Editing a nanobody against a Monilinia SUI1 domain-containing protein

The target was a SUI1 domain-containing protein from Monilinia, possibly a single domain of it: MLPPIKMEQVENLKTVDPFADAGDVDLKSTNKIHIRSQQVSGPTKRDKEGNVKPRLVTTISGLPDRFDKKKILQFIKKKLACAGTIINDETWGEVIQLQGDLREEVQDFVSDRNGLELSRDLIVLH

The starting binder was this nanobody, numbered sequentially rather than by an antibody scheme: EVQLVESGGGLVQTGGSLRLSCTASGSLSSVKNMGWYRQVPGTQYELVAGIDSSFDPYYEDSVKGRFTISRDNAKNTLYLQMNSLKPEDTGMYYCAGLWKGQPSASWGQGTQVTVSS

This is the structural model for those sequences.
Amino acid sequence: MLPPIKMEQVENLKTVDPFADAGDVDLKSTNKIHIRSQQVSGPTKRDKEGNVKPRLVTTISGLPDRFDKKKILQFIKKKLACAGTIINDETWGEVIQLQGDLREEVQDFVSDRNGLELSRDLIVLH
Amino acid sequence: EVQLVESGGGLVQTGGSLRLSCTASGSLSSVKNMGWYRQVPGTQYELVAGIDSSFDPYYEDSVKGRFTISRDNAKNTLYLQMNSLKPEDTGMYYCAGLWKGQPSASWGQGTQVTVSS
């Protein structure tokens, strides 16, 4: 009946081998997962009350390679009712970009037991 | 939890128009993202049109120029005007929205759109 976000969909966000990175504590990097909100260029928008509305995107970089970024993007788009895409960054490789300011919602997803189950200590909100 | 109720679906001939409505039990002024999804038989759910807190609309390429998303905060209602409908637009259309303070979007029950050739 519902187009729900279900628990089994969360379990499919990882690679086929969930232990692929198990023995590889990223020794070359103690890198964190970075969640940023950025204003994008474009015409200034105003809401119906006349307030300036910045155009914002949220990016997620630094996710471990064991995670399938395309599957995560599909899940997040349903979970947060947002548009999104994967962009390529010179430093971070594949970065998930979402429409809007969704930093807190993404942090909750990354650290949730029903999400990616990563420690909040790994997350940097910008 | 915000509840969403869609209406306006139905059967229409190719080239016709429909206007979908989605009424929310909560204020749209506190919504972060809101949009219309569809599931065409044999496909995954796709975001057809969306609008964020900056009022910038997003449209899937296949509907650009034919569909227009809009919202009326006074009526707590999101609209999707669908023009020049094609059989490929047939599917179940869902309204979804993410409110401030909620970890997940709320979803409606869906309204069927069927476009006959």
């Amino acid at each position: 009946m519902l187009p729900p976000i279900k628990m089994e969909q969360v379990e499919n966000l990882k690679t086929v081998d969930p232990f692929a990175d198990a023995g590889d504590v990223d020794l070359k990097s103690t890198n964190k997962i970075h969640i940023r909100s950025q204003q994008v260029s474009g015409p200034t928008k105003r809401d119906k009350e006349g307030n300036v509305k910045p155009r914002l995107v949220t990016t997620i970089s630094g996710l471990p390679d064991r995670f399938d970024k395309k599957k995560i993007l599909q899940f997040i788009k349903k979970k947060l009712a947002c548009a999104g895409t994967i962009i390529n960054d010179e430093t971070w490789g594949e970065v998930i970009q979402l429409q809007g300011d969704l930093r807190e919602e993404v942090q909750d997803f990354v650290s949730d037991r029903n999400g990616l189950e990563l420690s909040r200590d790994l997350i940097v909100l910008h | 939890e915000v509840q969403l109720v869609e209406s306006g679906g139905g059967l229409v001939q190719t080239g016709g128009s429909l206007r979908l409505s989605c009424t929310a039990s909560g204020s749209l002024s506190s919504v972060k993202n809101m949009g219309w999804y569809r599931q065409v038989p044999g496909t995954q759910y796709e975001l057809v049109a969306g609008i964020d807190s900056s009022f910038d609309p997003y449209y899937e390429d296949s509907v650009k120029g034919r569909f227009t998303i809009s919202r009326d905060n006074a009526k707590n209602t999101l609209y999707l005007q669908m023009n020049s409908l094609k059989p490929e637009d047939t599917g179940m259309y869902y309204c979804a929205g993410l409110w401030k303070g909620q970890p997940s979007a709320s979803w409606g029950q869906g309204t069927q759109v069927t476009v006959s050739s």

Every structure and every verdict on binding here came from prediction, not measurement.

1. The first variant combined S54A in the binder's CDR2 with P103K in CDR3. Relative to the starting design, it was predicted to bind better. Alanine rested against target K53 just as serine had. P103 had made a backbone hydrogen bond to target K79, whereas lysine only grazed target K79, L80 and D108, and binder D56 stopped packing against target R55. These contacts did not explain the gain, and neither edit could be credited alone. Both were carried forward.

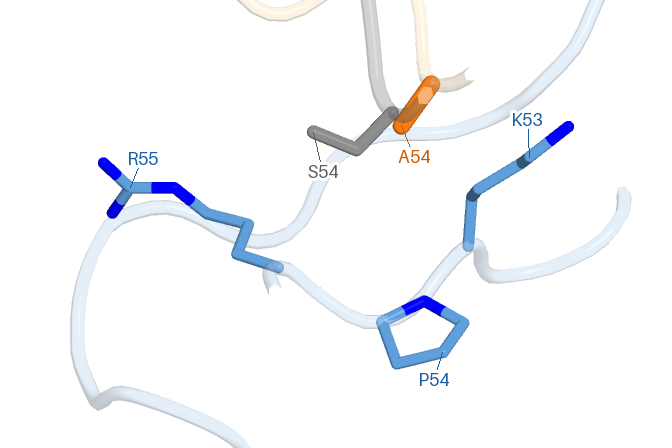
S54A beside target K53, P54 and R55, with the old side chain in gray, the new one in orange and target residues in blue. Throughout, dashed lines are the polar contacts of just the one model drawn; the description keeps to bonds found in a majority of the models.

2. Carrying N33W in CDR1 and K103E in CDR3, the binder was expected to attach far less firmly than the best design so far. N33 had nestled against target A81 and C82, while K103 had hardly made contact. The variant could not be placed reliably, so there were no new contacts to read. Tryptophan may have been too bulky, or glutamate may have been repelled by target D108. Both edits were dropped.

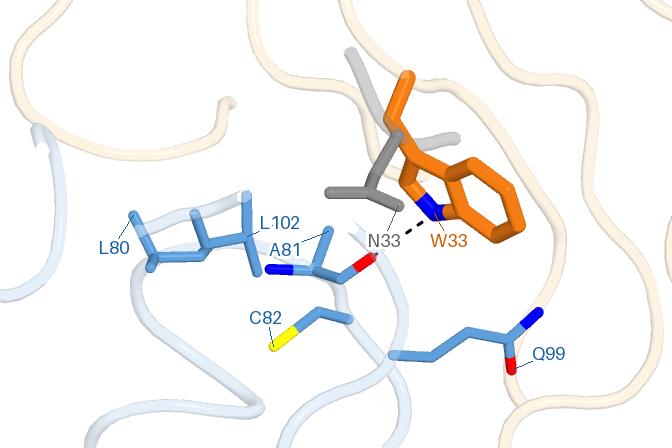
N33W with target L80, A81, C82, Q99 and L102.

3. For A105D, in CDR3, the predicted effect on binding was strongly unfavorable. Alanine had shared a backbone-to-backbone hydrogen bond with target K79, and with aspartate no trustworthy arrangement of the complex emerged. An acid near a lysine might sound attractive, but main chains this close probably left little room for a larger, charged group that needs water around it. A105 stayed.

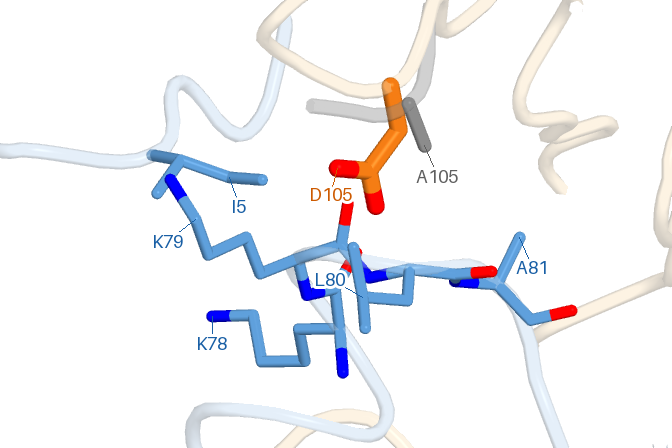
A105D, laid onto the earlier design's pose, with target I5, K78, K79, L80 and A81.

4. With A54M and Y58V, both in CDR2, the modelled grip on the target loosened. Methionine lay against target K53 as alanine had, but where Y58 had covered target A83, valine scarcely reached A83 or Q99. Among other shifts, binder F55 gained packing on target R55 and Q99, while binder D56 lost its backbone hydrogen bond to Q99. Losing the broad aromatic ring was a plausible cause, though the edits were not separated. Neither was kept.

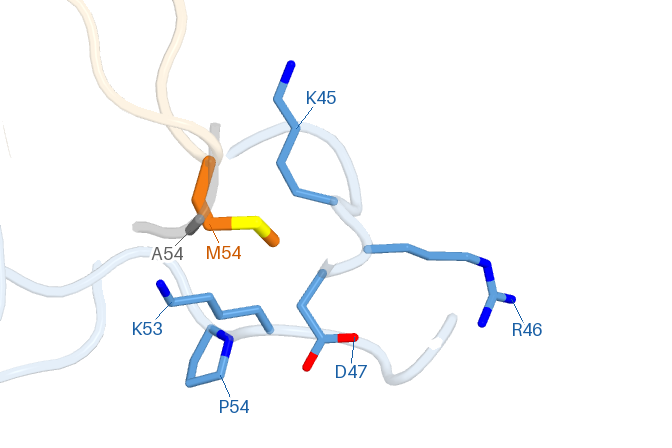
A54M with target K45, R46, D47, K53 and P54.

5. Next the binder was changed by D56Y, in CDR2, and what followed was an enhancement of predicted binding. Aspartate had formed salt bridges with target K45 and R55. Tyrosine gave these up, but it packed against R55, hydrogen-bonded to it and preserved the backbone hydrogen bond to target Q99. Exposed salt bridges often contribute little because water competes for both charges, so a ring lying against arginine may have been worth more. D56Y joined the best design so far.

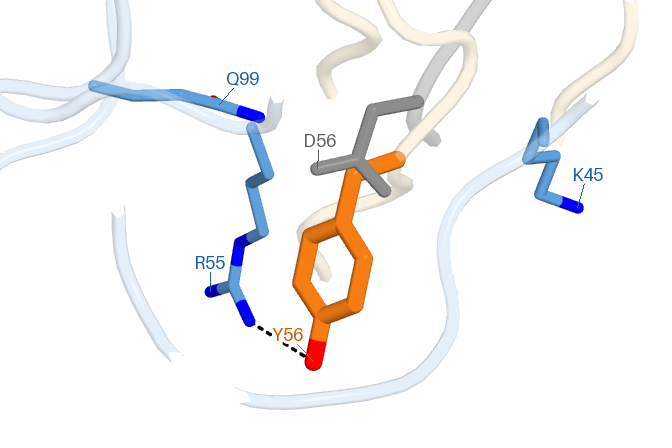
D56Y with target K45, R55 and Q99.

6. Relative to the best design so far, the variant with N33V and K103Y was predicted to bind worse. In CDR1, valine held on to target C82 but lost asparagine's contact with A81. In CDR3, tyrosine did much more than lysine had, making a backbone hydrogen bond to target K79 and leaning on E104, E105 and D108. Added contact was evidently not enough, perhaps because branched, nonpolar valine suited position 33 poorly. Either edit could have been responsible, and both were discarded.

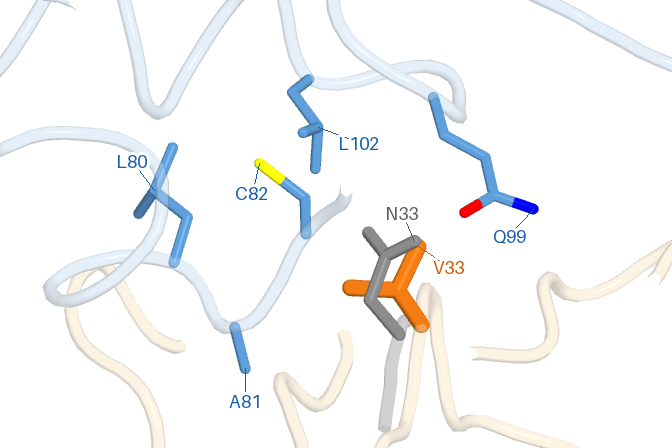
N33V with target L80, A81, C82, Q99 and L102.

7. Carrying A54V, the binder was expected to attach about as firmly as before. Valine met target K53, as serine, alanine and methionine all had at this CDR2 position. The site seemed to accept several sizes without rewarding extra hydrophobic bulk, and alanine remained.

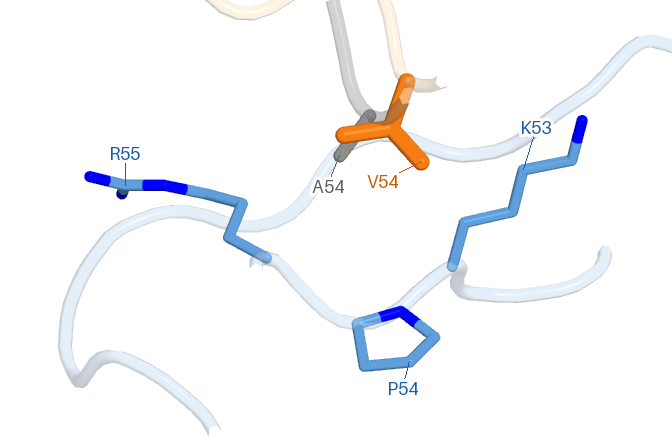
A54V with target K53, P54 and R55.

8. For A96E, at the base of CDR3, the computed effect on binding was unfavorable. Alanine had only just reached target A81, and the longer glutamate pressed against it. The methyl group of A81 offers nothing to a carboxylate, so the cost of partly burying a charge probably outweighed the added contact. The edit was left behind.

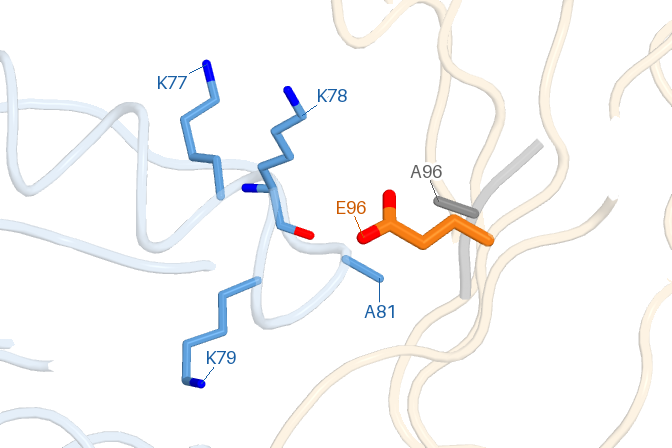
A96E with target K77, K78, K79 and A81.

9. The predicted grip of the variant with Y56V and Y58D loosened. Both CDR2 rings were gone. V56 still touched target R55 and kept the backbone hydrogen bond to Q99, but it could not replace tyrosine's hydrogen bond to R55. D58 still touched target A83, now setting a charge against a nonpolar side chain. Either change could have accounted for the decline, and both tyrosines stayed.

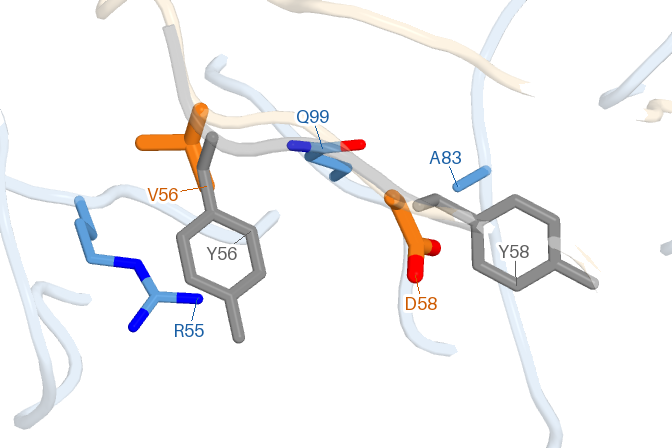
Y56V and Y58D with target R55, A83 and Q99.

10. The binder was then changed by G97V and L98I, neighbors in CDR3, and the prediction was impaired binding. Valine, like glycine, made only glancing contact with target A81. Leucine had lain against target L80 and E105, while isoleucine reached only L80. New contacts elsewhere, including a hydrogen bond from binder N33 to the backbone of target A81, did not compensate. Neither edit went forward.

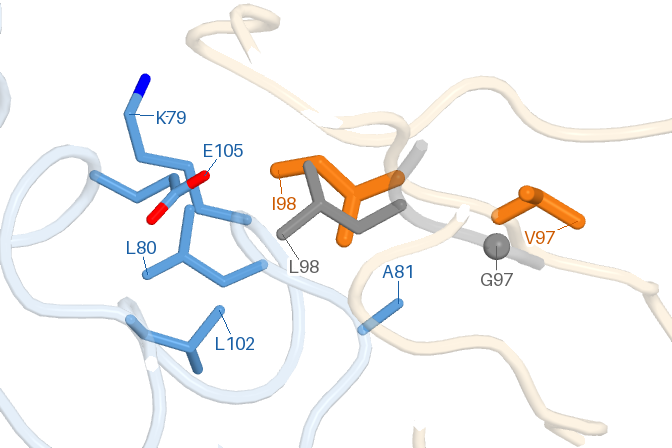
G97V and L98I with target K79, L80, A81, L102 and E105.

11. Relative to the best design so far, L98I alone was predicted to bind about the same. Isoleucine again kept target L80 and lost E105, so that loss appeared to cost little. This pointed to G97V as the likelier problem in the previous variant, perhaps because the loop needed glycine's small size or backbone freedom. Leucine was retained.

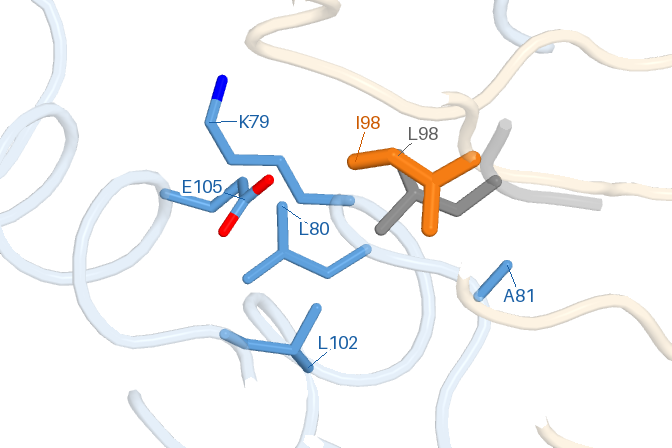
L98I with target K79, L80, A81, L102 and E105.

12. Carrying K32T in CDR1, the binder was expected to attach with roughly equal firmness. Lysine had made a salt bridge with target E105 and a hydrogen bond to the backbone of D101, whereas threonine merely brushed target L102 and E105. Meanwhile, binder Y56 gained hydrogen bonds to the backbone of target K45 and K53. Either those offset the loss, or lysine's bonds were worth less than they looked. K32 remained.

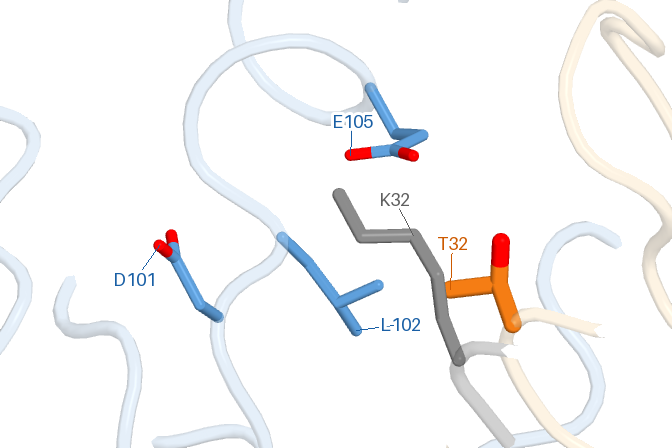
K32T with target D101, L102 and E105.

13. For D52P, in CDR2, the binding prediction was unfavorable. Aspartate had both touched target Q99 and hydrogen-bonded to it. Proline preserved the touch but had no polar side chain to make the bond. That loss probably mattered, although proline's rigid ring could also have strained the loop. The edit was rejected.

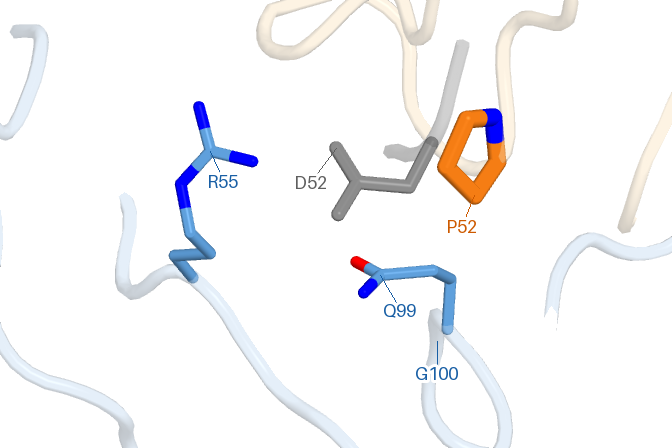
D52P with target R55, Q99 and G100.

14. With Y56P in CDR2 and G97T in CDR3, the modelled grip loosened greatly. Proline still sat against target R55, but tyrosine's hydrogen bond to R55 disappeared, as did the backbone bond to target Q99, consistent with proline having no amide hydrogen to donate. Threonine, like glycine, hardly engaged target A81. The damage could have come from disrupting CDR2, from another branched residue at 97, or from both. Neither edit was kept.

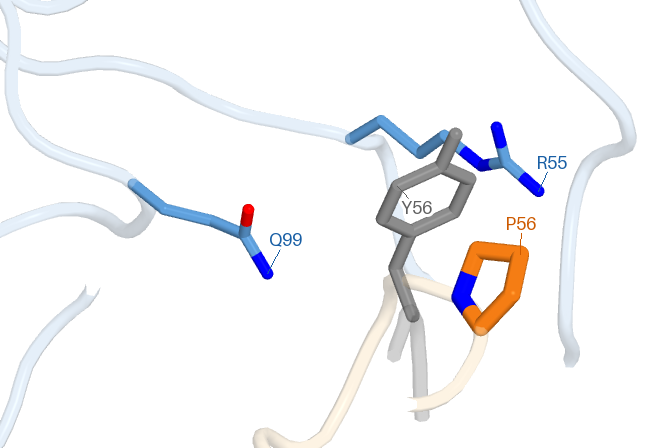
Y56P with target R55 and Q99.

15. The binder was changed by F55I, in CDR2, with essentially no net effect on computed binding. Phenylalanine had rested on target K45, and isoleucine largely withdrew from it. In the binder's framework, Y37 gained contact with target A81, and W107 a hydrogen bond to the backbone of target K78. The ring seemed dispensable, but with nothing gained overall, F55 stayed.

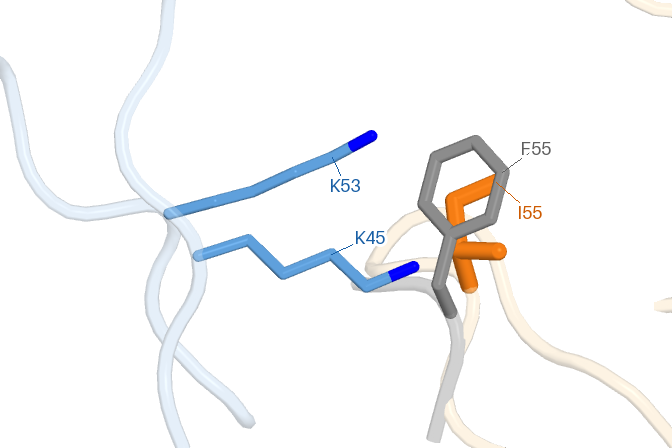
F55I with target K45 and K53.

16. Relative to the best design so far, N33S in CDR1 was predicted to bind better. Asparagine had packed against target A81 and C82. Serine kept the C82 contact and hydrogen-bonded to the backbone of A81. Elsewhere, binder K32 reached target L102, binder Y37 reached A81, and binder Y56 bonded to the backbone of target K45. A smaller polar side chain may have let the surfaces settle closer together. N33S was carried forward.

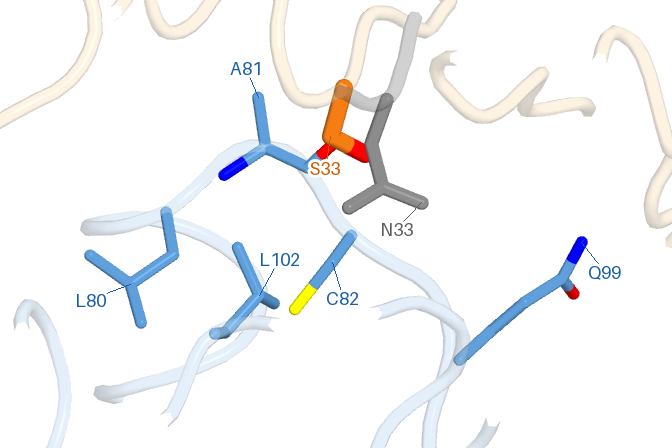
N33S with target L80, A81, C82, Q99 and L102.

17. Carrying Q102S in CDR3, the binder was expected to attach about as firmly as the best design so far. Glutamine and serine each only skimmed target E105, suggesting a position at the rim where exchanging polar side chains mattered little. Q102 was left in place.

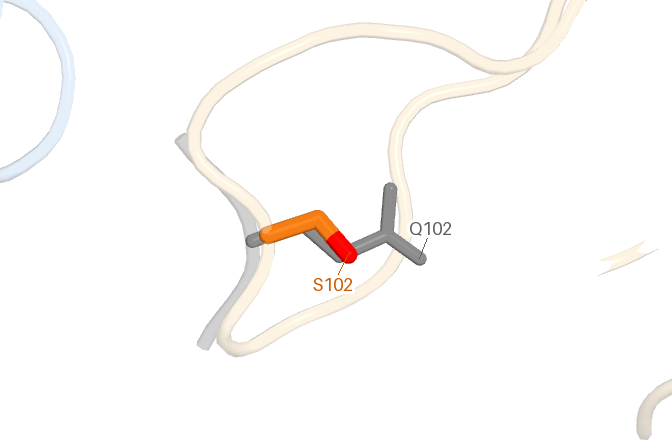
Q102S, with no target residue near enough to be drawn.

18. For S33L, in CDR1, the predicted effect on binding was strongly unfavorable. Leucine touched target C82, Q99 and L102 but gave up serine's hydrogen bond to the A81 backbone. Binder D52 and Y56 also lost their hydrogen bonds to target Q99. The larger, nonpolar side chain apparently crowded a polar network, in keeping with the setbacks of the paired variants that had tryptophan or valine here. Serine stayed.

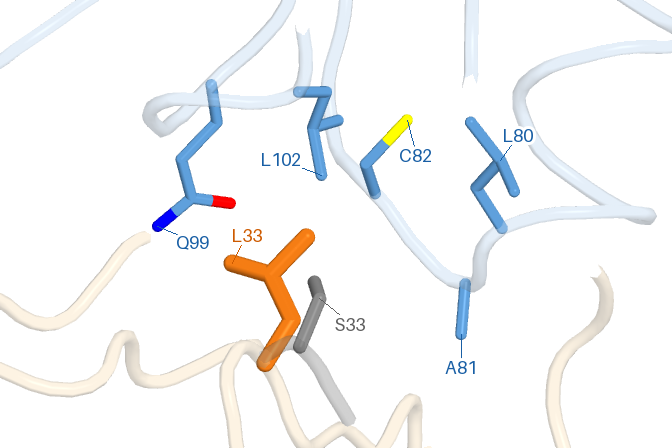
S33L with target L80, A81, C82, Q99 and L102.

The best design overall was variant 16, which carried N33S, S54A, D56Y and P103K. It was predicted to bind far better than the start, and its interface was modelled with confidence. Its sequence was: EVQLVESGGGLVQTGGSLRLSCTASGSLSSVKSMGWYRQVPGTQYELVAGIDSAFYPYYEDSVKGRFTISRDNAKNTLYLQMNSLKPEDTGMYYCAGLWKGQKSASWGQGTQVTVSS

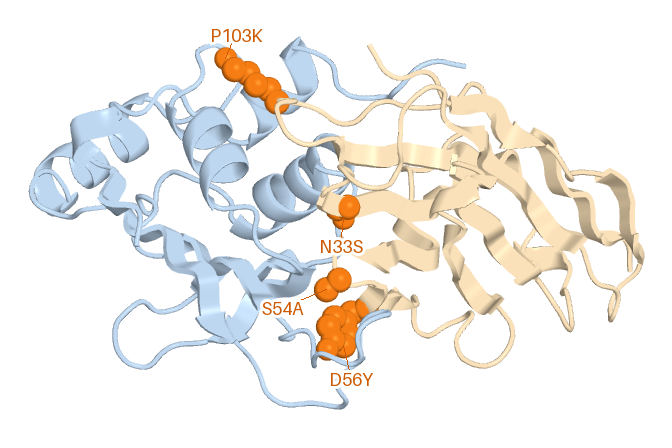
The whole final complex, with the target in pale blue, the binder in pale orange and side chains that differ from the start as orange spheres.

So what did this target want from a binder? The predictions most clearly favored a small polar residue at binder position 33, where serine bonded to the backbone of target A81, and tyrosine at 56. In the final model that tyrosine lay against target T44, K45, K53, P54 and R55, a basic patch that nevertheless preferred it to aspartate. The predictions also favored keeping target Q99 hydrogen-bonded to binder D52 and to the backbone of binder Y56.

Along the target's stretch from K77 to A83, the favored design kept small residues at binder A96, G97 and A105, an aliphatic side chain at 98 against target L80, and an aromatic ring at 58 against target A83, although the evidence for 58 and 97 came only from paired edits. Binder Y37, L47, S104 and W107 also lined this stretch but were never varied. Binder positions 32, 54, 55 and 102 tolerated the single edits tried.

The predictions argued against nonpolar bulk at 33, acids at 96 or 105, proline at 52, and probably proline at 56 or branching at 97. They favored a close fit that preserved the central hydrogen bonds over simply touching more of the target.